Designing a minibinder against a Sulfobacillus acetyltransferase

The target is a GNAT family acetyltransferase from Sulfobacillus: MIIKEVCTPGEWQLFRELLEEYASTLDFSLEFQNFSTEITNLSCMYGRPYGVAILALENTAALGCVAYRQRAPKTCEMKRLFVRPAYRQQGVARQLISRMMTIAKNDGYNVMRLDTVPSMTAAIHLYLSLGFHDIPAYYSNPVFGARFMEITLNHQKHDG

The starting binder has 64 residues: MSFLKRFLKKYKDIVKTKKEFVDAFWKFQEEEGIDDINEIITLLEVAKENGLKEAIKELEKKAQ

Predicted starting complex, target first:
Amino acid sequence: MIIKEVCTPGEWQLFRELLEEYASTLDFSLEFQNFSTEITNLSCMYGRPYGVAILALENTAALGCVAYRQRAPKTCEMKRLFVRPAYRQQGVARQLISRMMTIAKNDGYNVMRLDTVPSMTAAIHLYLSLGFHDIPAYYSNPVFGARFMEITLNHQKHDG
Amino acid sequence: MSFLKRFLKKYKDIVKTKKEFVDAFWKFQEEEGIDDINEIITLLEVAKENGLKEAIKELEKKAQ
């Protein structure tokens, strides 16, 4: 398995396919997040310099993905974490998140945020195990029960 | 007045660099409590392809 930043049209197509698969597995619609607009603008939303997307790949297969977008000058937001069911419980999601945290830190971000829903129990446990903690909402999110979490990537308080 | 027009009215004459322009947009979204993907895409399109003055000009056109 390798983890690769999405750069080429073919890689953007793989990322799109994973997100369409992710949406199809949910018991609810992503339309409240304007998913149809997002899915047709992925390279704008998650491409450099204001975002990054990564894929976990094995041979010719995409196993999973995750992305970040800039949310504030030193704050990014992690979005669209998905691992195909066949590759779950093999550490793929943890590797994707850990790699994305490293990329965001190297890109100069101090904080990584996310929002999620209570039904994402496995993801929430993983975020907590990686050091994410709950925070107040940072924007008006209409999703019932939405949780907001963050982790410090860089120590502003320790910068001398 | 639209979100983009209000943003430009508040910030276009204050910002001196493209970084400041983009940073101001994120600040304004947070102040307004707005997370509209279409406005984000519009900003990112103009900022990726243009320097500061052209980005402001292009964003003004799209705010019409």
């Amino acid at each position: 398995m390798i983890i690769k930043e999405v750069c080429t049209p073919g890689e953007w197509q793989l990322f799109r396919e994973l997100l369409e698969e992710y949406a199809s597995t949910l018991d609810f619609s992503l339309e409240f997040q304007n998913f149809s607009t997002e899915i047709t603008n992925l390279s704008c939303m998650y491409g450099r310099p204001y975002g990054v997307a990564i894929l976990a790949l094995e041979n010719t297969a995409a196993l999973g993905c995750v992305a970040y977008r800039q949310r504030a000058p030193k704050t990014c937001e992690m979005k669209r974490l998905f691992v195909r069911p066949a590759y779950r419980q093999q550490g793929v999601a943890r590797q994707l998140i850990s790699r994305m945290m490293t990329i965001a830190k190297n890109d100069g971000y101090n904080v990584m945020r996310l929002d999620t829903v209570p039904s994402m129990t496995a993801a929430i446990h993983l975020y907590l195990s990686l050091g994410f903690h709950d925070i107040p909402a940072y924007y008006s999110n209409p999703v019932f029960g939405a949780r907001f979490m963050e982790i410090t990537l860089n120590h502003q308080k320790h910068d001398g | 007045m639209s979100f983009l027009k209000r943003f430009l009215k508040k910030y276009k004459d204050i910002v001196k660099t493209k970084k400041e322009f983009v940073d101001a947009f994120w600040k304004f979204q947070e102040e307004e409590g707005i997370d509209d993907i279409n406005e984000i895409i519009t900003l990112l399109e103009v900022a990726k392809e243009n320097g500061l003055k052209e980005a402001i000009k292009e964003l003004e056109k799209k705010a019409q």

The site spans a helical stretch of the target (Thr37 to Met45), a loop bearing Tyr50, a strand (Arg69 to Ala72) and nearby residues such as Tyr139. The binder faces it with helices 2 and 3 and their connecting loop. All structures and binding changes here are computed, and none has been checked by experiment. Each mutant is compared with its parent, the best design so far.

1. Would one expect Ile41→Asp with Lys48→Asn to weaken binding? Yes, much weaker binding is predicted. In the parent's helix 3, Ile41 rests against target Asn41 and Met45, while Lys48 meets target Pro49 and Tyr50 and hydrogen-bonds to the backbone of target Ser43, Cys44 and Gly47. The mutant cannot be placed reliably. Burying a charge at position 41 may be costly, but neither substitution is tested alone.

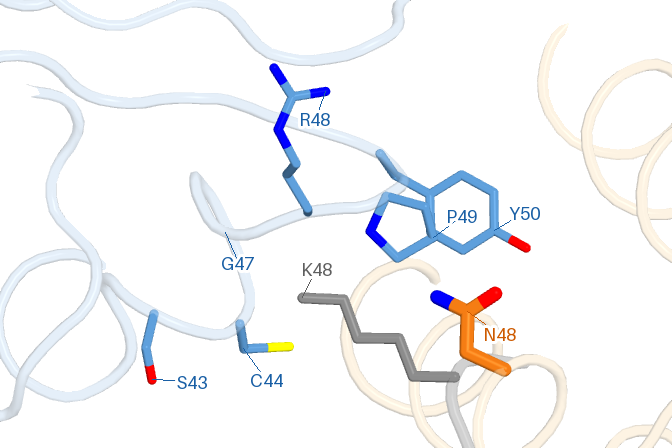
Lys48→Asn is overlaid on the parent's pose near target Ser43, Cys44 and Tyr50, with the old side chain gray, the new orange and target residues blue. In every panel, a dashed line is a polar contact in that particular model; the text follows the consensus of the predictions, so the two can differ.

2. Is Ala47→Glu bad news for binding? Yes, it is predicted to be. This helix 3 alanine sits against target Tyr50, which glutamate only grazes, and binder Trp26 and Lys48 lose hydrogen bonds. A charged group probably suits the ring poorly.

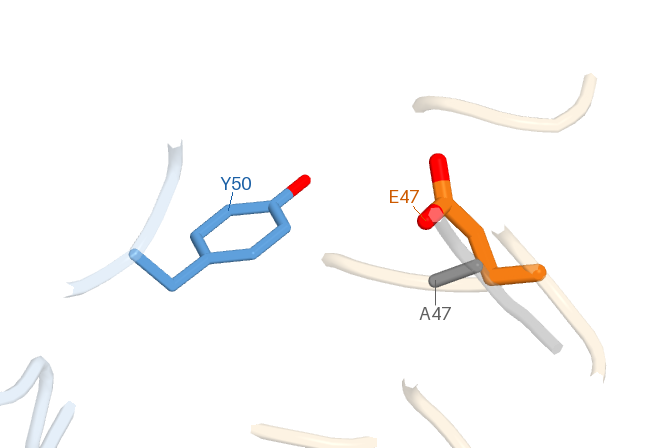
Ala47→Glu is shown beside target Tyr50.

3. Does Asp35→Ile enhance, reduce or preserve affinity? It sharply reduces predicted affinity. From the binder's loop, Asp35 forms salt bridges with target Arg69 and Arg71 and touches target Tyr139. Isoleucine cannot pair with those charges, which may explain why no dependable binding mode emerges.

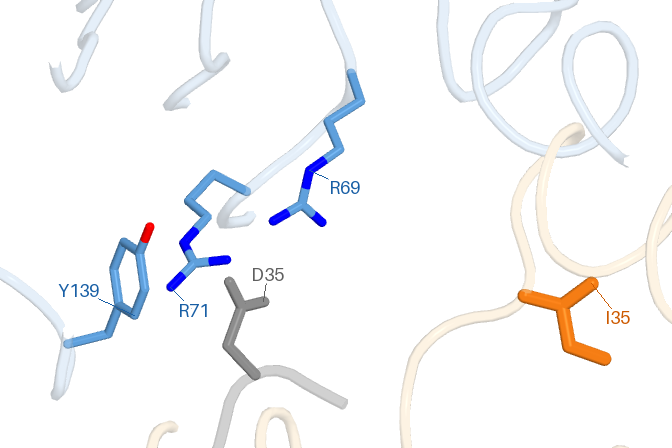
Asp35→Ile is overlaid on the parent's pose near target Arg69, Arg71 and Tyr139.

4. Does Glu45→Lys undermine what the parent does well? No, predicted binding improves, and this mutant becomes the parent. The helix 3 glutamate only brushes target Asn41 and Cys44, whereas lysine settles against that cysteine, perhaps thanks to its longer hydrocarbon stem.

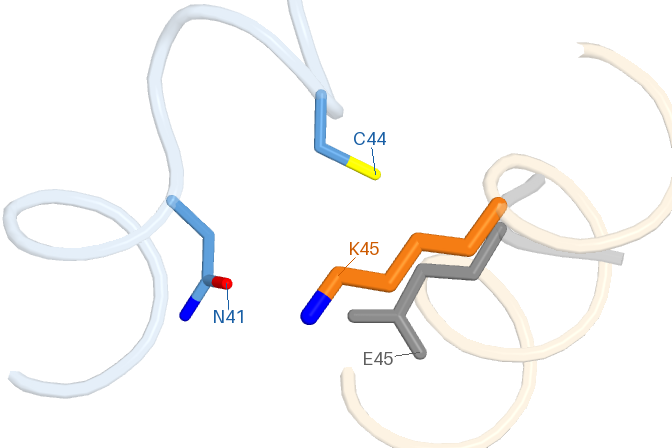
Glu45→Lys is shown with target Asn41 and Cys44.

5. Do Asp23→Leu, Ile41→Val and Leu44→Tyr make a stronger or weaker candidate? Far weaker, by prediction. In the parent, Asp23 in helix 2 meets target Pro73, Ile41 meets the target helix, and Leu44 in helix 3 lies against target Cys44 and Tyr50. Tyrosine might crowd that space, but the mutant's placement is uncertain and the effects cannot be separated.

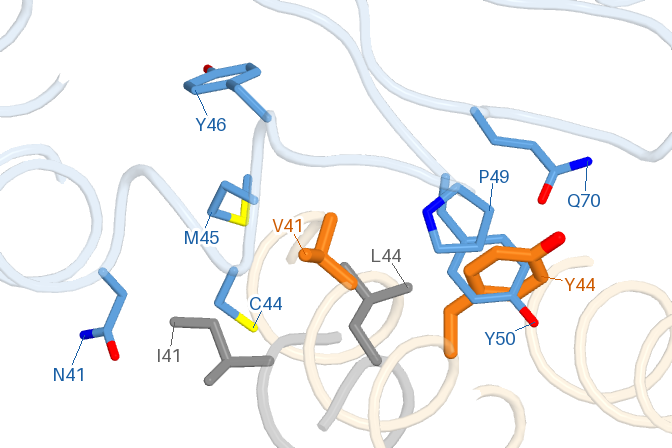
Ile41→Val and Leu44→Tyr are overlaid on the parent's pose near target Asn41, Cys44 and Tyr50.

6. Are Asp23→Ser and Asn38→Asp likely to reinforce the interaction? No, they are expected to undermine it badly. The parent's Asp23 contacts target Pro73, and its Asn38, in helix 3, skims target Asn34 and Thr37. The mutant gives no trustworthy complex, and these modest contacts do not explain the loss.

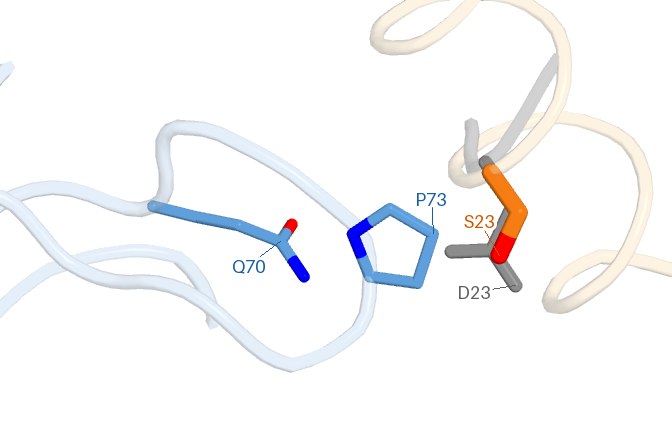
Asp23→Ser is overlaid on the parent's pose near target Gln70 and Pro73.

7. Would one anticipate weaker binding from Ile37→Val with Ala47→Val? No, better binding is predicted, and both helix 3 substitutions are carried forward. Val37 keeps isoleucine's contacts with target Asn34 and Glu38 but releases target Met45 and Thr37, and binder Ile41 picks up that threonine. Val47, like alanine, rests on target Tyr50. The helix may sit more snugly, though neither valine can be credited alone.

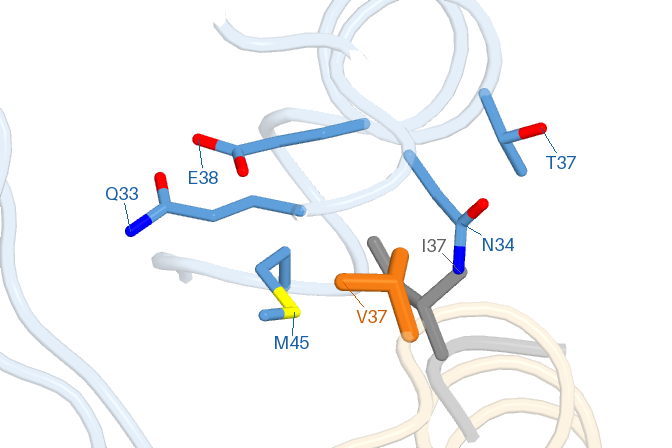
Ile37→Val is shown with target Asn34, Thr37, Glu38 and Met45.

8. Does Asp35→Leu spell trouble for binding? Yes, a large loss is predicted. Aspartate bridges target Arg69 and Arg71, while the leucine mutant finds no convincing fit. Those salt bridges apparently outweigh any repulsion from nearby target Glu77.

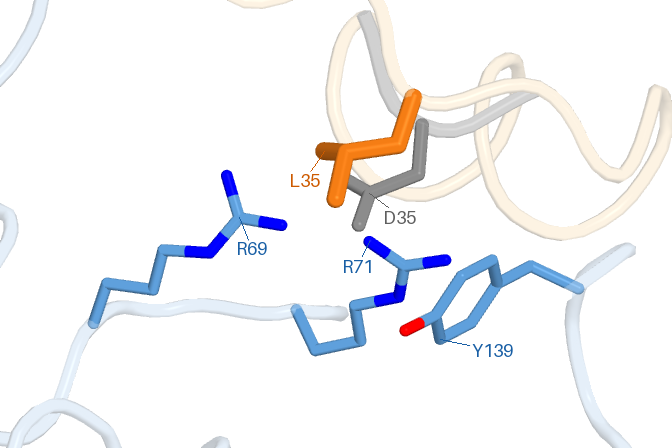
Asp35→Leu is shown with target Arg69, Arg71 and Tyr139.

9. Taken together, do Asp23→Ile, Asp36→Ile and Ile41→Thr raise, lower or preserve affinity? They greatly lower computed affinity. The parent's Asp23 touches target Pro73, its loop residue Asp36 grazes target Asn34, and its Ile41 lies against target Thr37 and Asn41. Threonine offers less nonpolar surface there, but without a reliable complex the cause stays open.

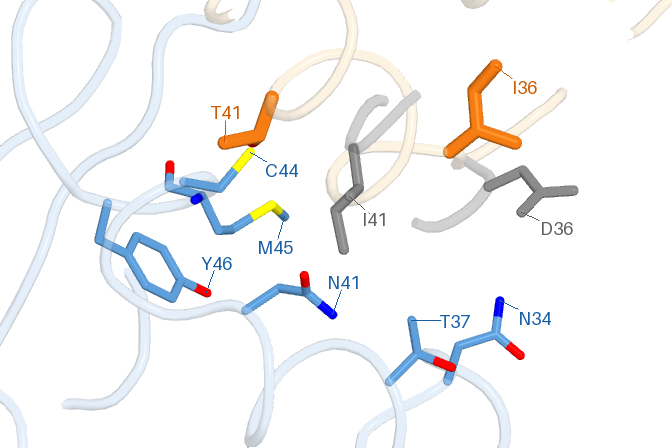
Ile41→Thr and Asp36→Ile are overlaid on the parent's pose near target Asn34, Thr37 and Asn41.

10. Does Gln29→Glu erode the parent's hold on the target? Yes, severely, according to the prediction. This helix 2 glutamine has no lasting target contact, and glutamate gains a salt bridge with target Arg71. The contacts do not explain the result, a reminder that a new charge pair guarantees nothing.

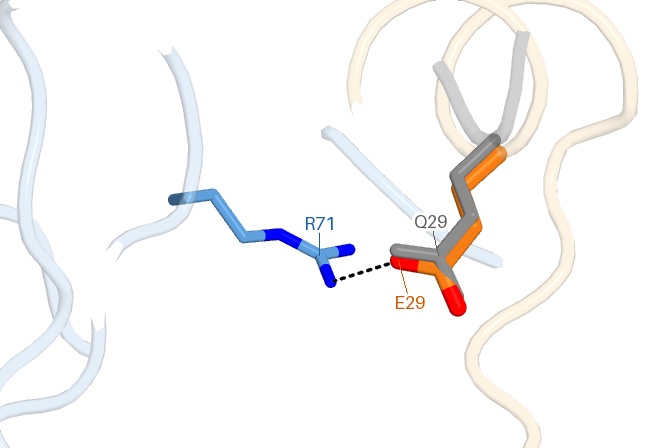
Gln29→Glu is shown beside target Arg71.

11. Would Glu30→Lys give a stronger or weaker binder? A far weaker one is expected. Glu30, in helix 2, just reaches target Arg113. Lysine would bring like charges together, plausibly the reason the mutant has no well-defined placement.

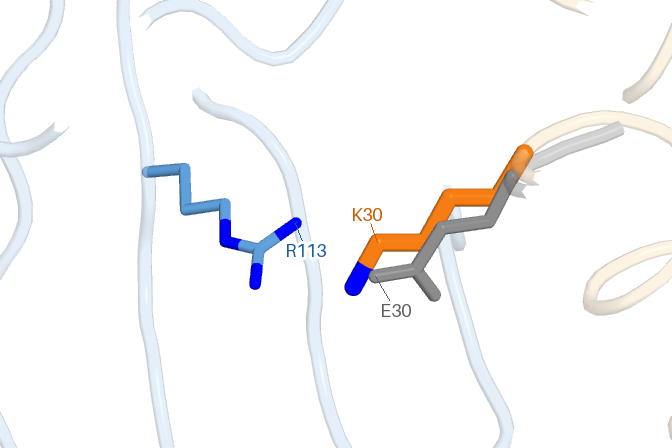
Glu30→Lys is overlaid on the parent's pose near target Arg113.

12. Is the interaction likely to be reinforced by Glu30→Trp with Val47→Ile? No, it is modelled as much weaker. Trp30 turns a glancing contact into packing against target Arg113 and Tyr138, but Ile47 loses most of valine's contact with target Tyr50. Binder Ile41 trades target Thr37 for Cys44, and binder Lys48 loses hydrogen bonds to the target backbone. Either larger side chain might displace helix 3.

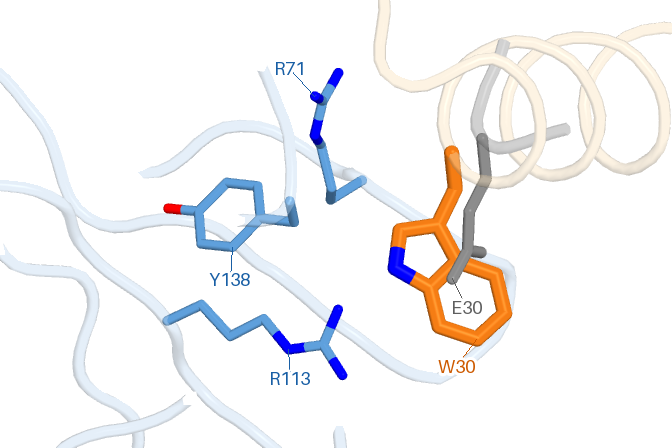
Glu30→Trp is shown with target Arg71, Arg113 and Tyr138.

13. Should the Ile41→Tyr mutant bind less well than the parent? Yes, far less well, by prediction. Isoleucine fits against target Thr37 and Asn41, whereas tyrosine leaves the complex uncertain. Its ring is probably too bulky for the gap between the helices.

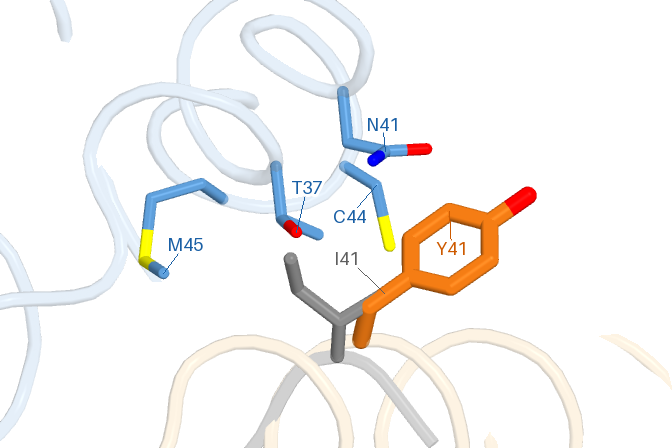
Ile41→Tyr is shown with target Thr37, Asn41, Cys44 and Met45.

14. Are Ile34→Arg, Asp36→Asn and Lys48→Leu bad news for binding? No, the prediction is good news, and all three join the parent. In the loop, Arg34 brushes target Arg71, as isoleucine does, and also target Tyr139, while Asn36 drops a faint contact with target Asn34. Leu48 gives up lysine's hydrogen bonds but still covers target Pro49 and Tyr50, and binder Asn38 gains a hydrogen bond to target Thr37. Nonpolar packing seems sufficient at position 48, though the gain belongs to the set.

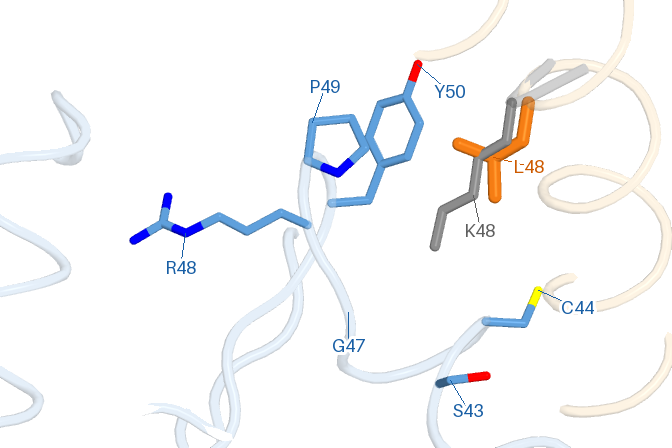
Lys48→Leu is shown with target Ser43, Cys44, Gly47, Pro49 and Tyr50.

15. Is the combination of Val22→Tyr, Trp26→Leu and Ile41→Val affinity-enhancing, reducing or neutral? It is computed to be strongly reducing. In helix 2, Tyr22 keeps valine's contact with target Tyr50 and adds target Gln70. Leu26 still lies along target Gln70, Arg71 and Ala72 but lacks tryptophan's hydrogen bond to the glutamine. Val41 retains isoleucine's partners, and binder Val37 gains target Thr37. Losing the broad indole ring is a plausible but unisolated cause.

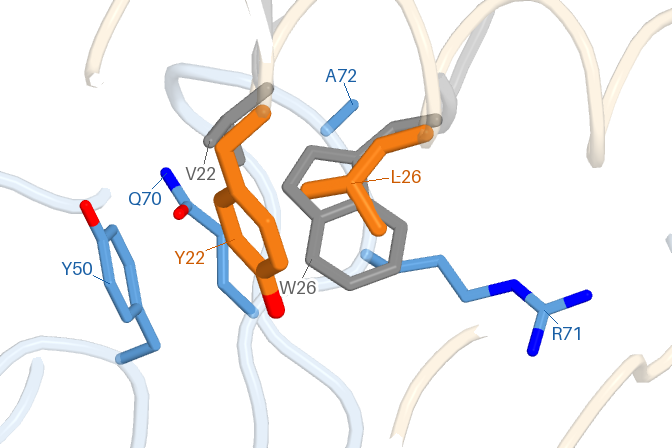
Trp26→Leu and Val22→Tyr are shown with target Tyr50, Gln70, Arg71 and Ala72.

16. Do Asp23→Gly, Asp35→Glu and Lys45→Pro undercut the parent's strengths? Yes, predicted binding falls steeply. In the parent, these positions respectively touch target Pro73, bridge target Arg69 and Arg71, and hydrogen-bond to target Asn41. The mutant yields no credible arrangement. Glycine and proline may destabilize their helices, and glutamate may carry its charge too far.

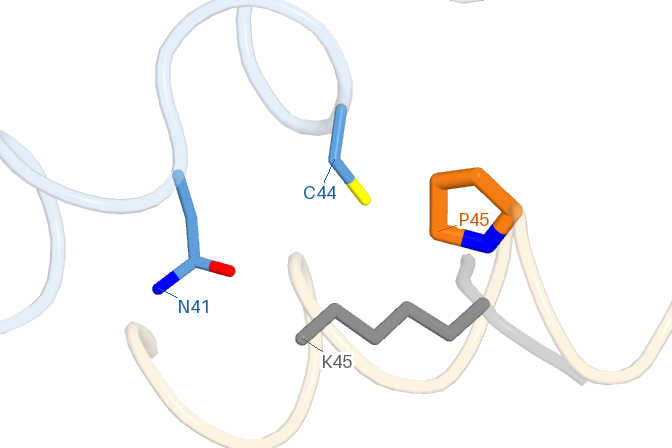
Lys45→Pro is overlaid on the parent's pose near target Asn41 and Cys44.

The best design is mutant 14, predicted to bind far better than the start, with a confidently modelled interface. It carries Ile34→Arg, Asp36→Asn, Ile37→Val, Glu45→Lys, Ala47→Val and Lys48→Leu: MSFLKRFLKKYKDIVKTKKEFVDAFWKFQEEEGRDNVNEIITLLKVVLENGLKEAIKELEKKAQ

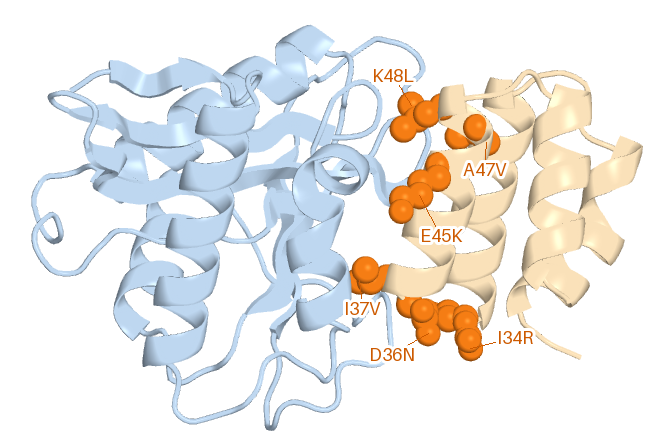
The whole complex shows the target in pale blue and the binder in pale orange, with side chains that differ from the start as orange spheres.

Against this target, the predictions favor acids at specific binder positions: Asp35 facing target Arg69 and Arg71, and Glu30, which forms a salt bridge with target Arg113 in the best design. They favor keeping binder Trp26 along the target strand and surrounding target Tyr50 with the binder's aliphatic Val22, Leu44, Val47 and Leu48. Along the target's helical stretch, the favored binder packs with Val37 and Ile41 and makes hydrogen bonds with Asn38 and Lys45.

Single substitutions in the binder argue against aliphatic residues at 35, lysine at 30, tyrosine at 41 and glutamate at 29 or 47. Replacing binder Val22, Asp23, Trp26 or Leu44 is tried only in combinations, all predicted to bind far worse, so the case for keeping each is less certain.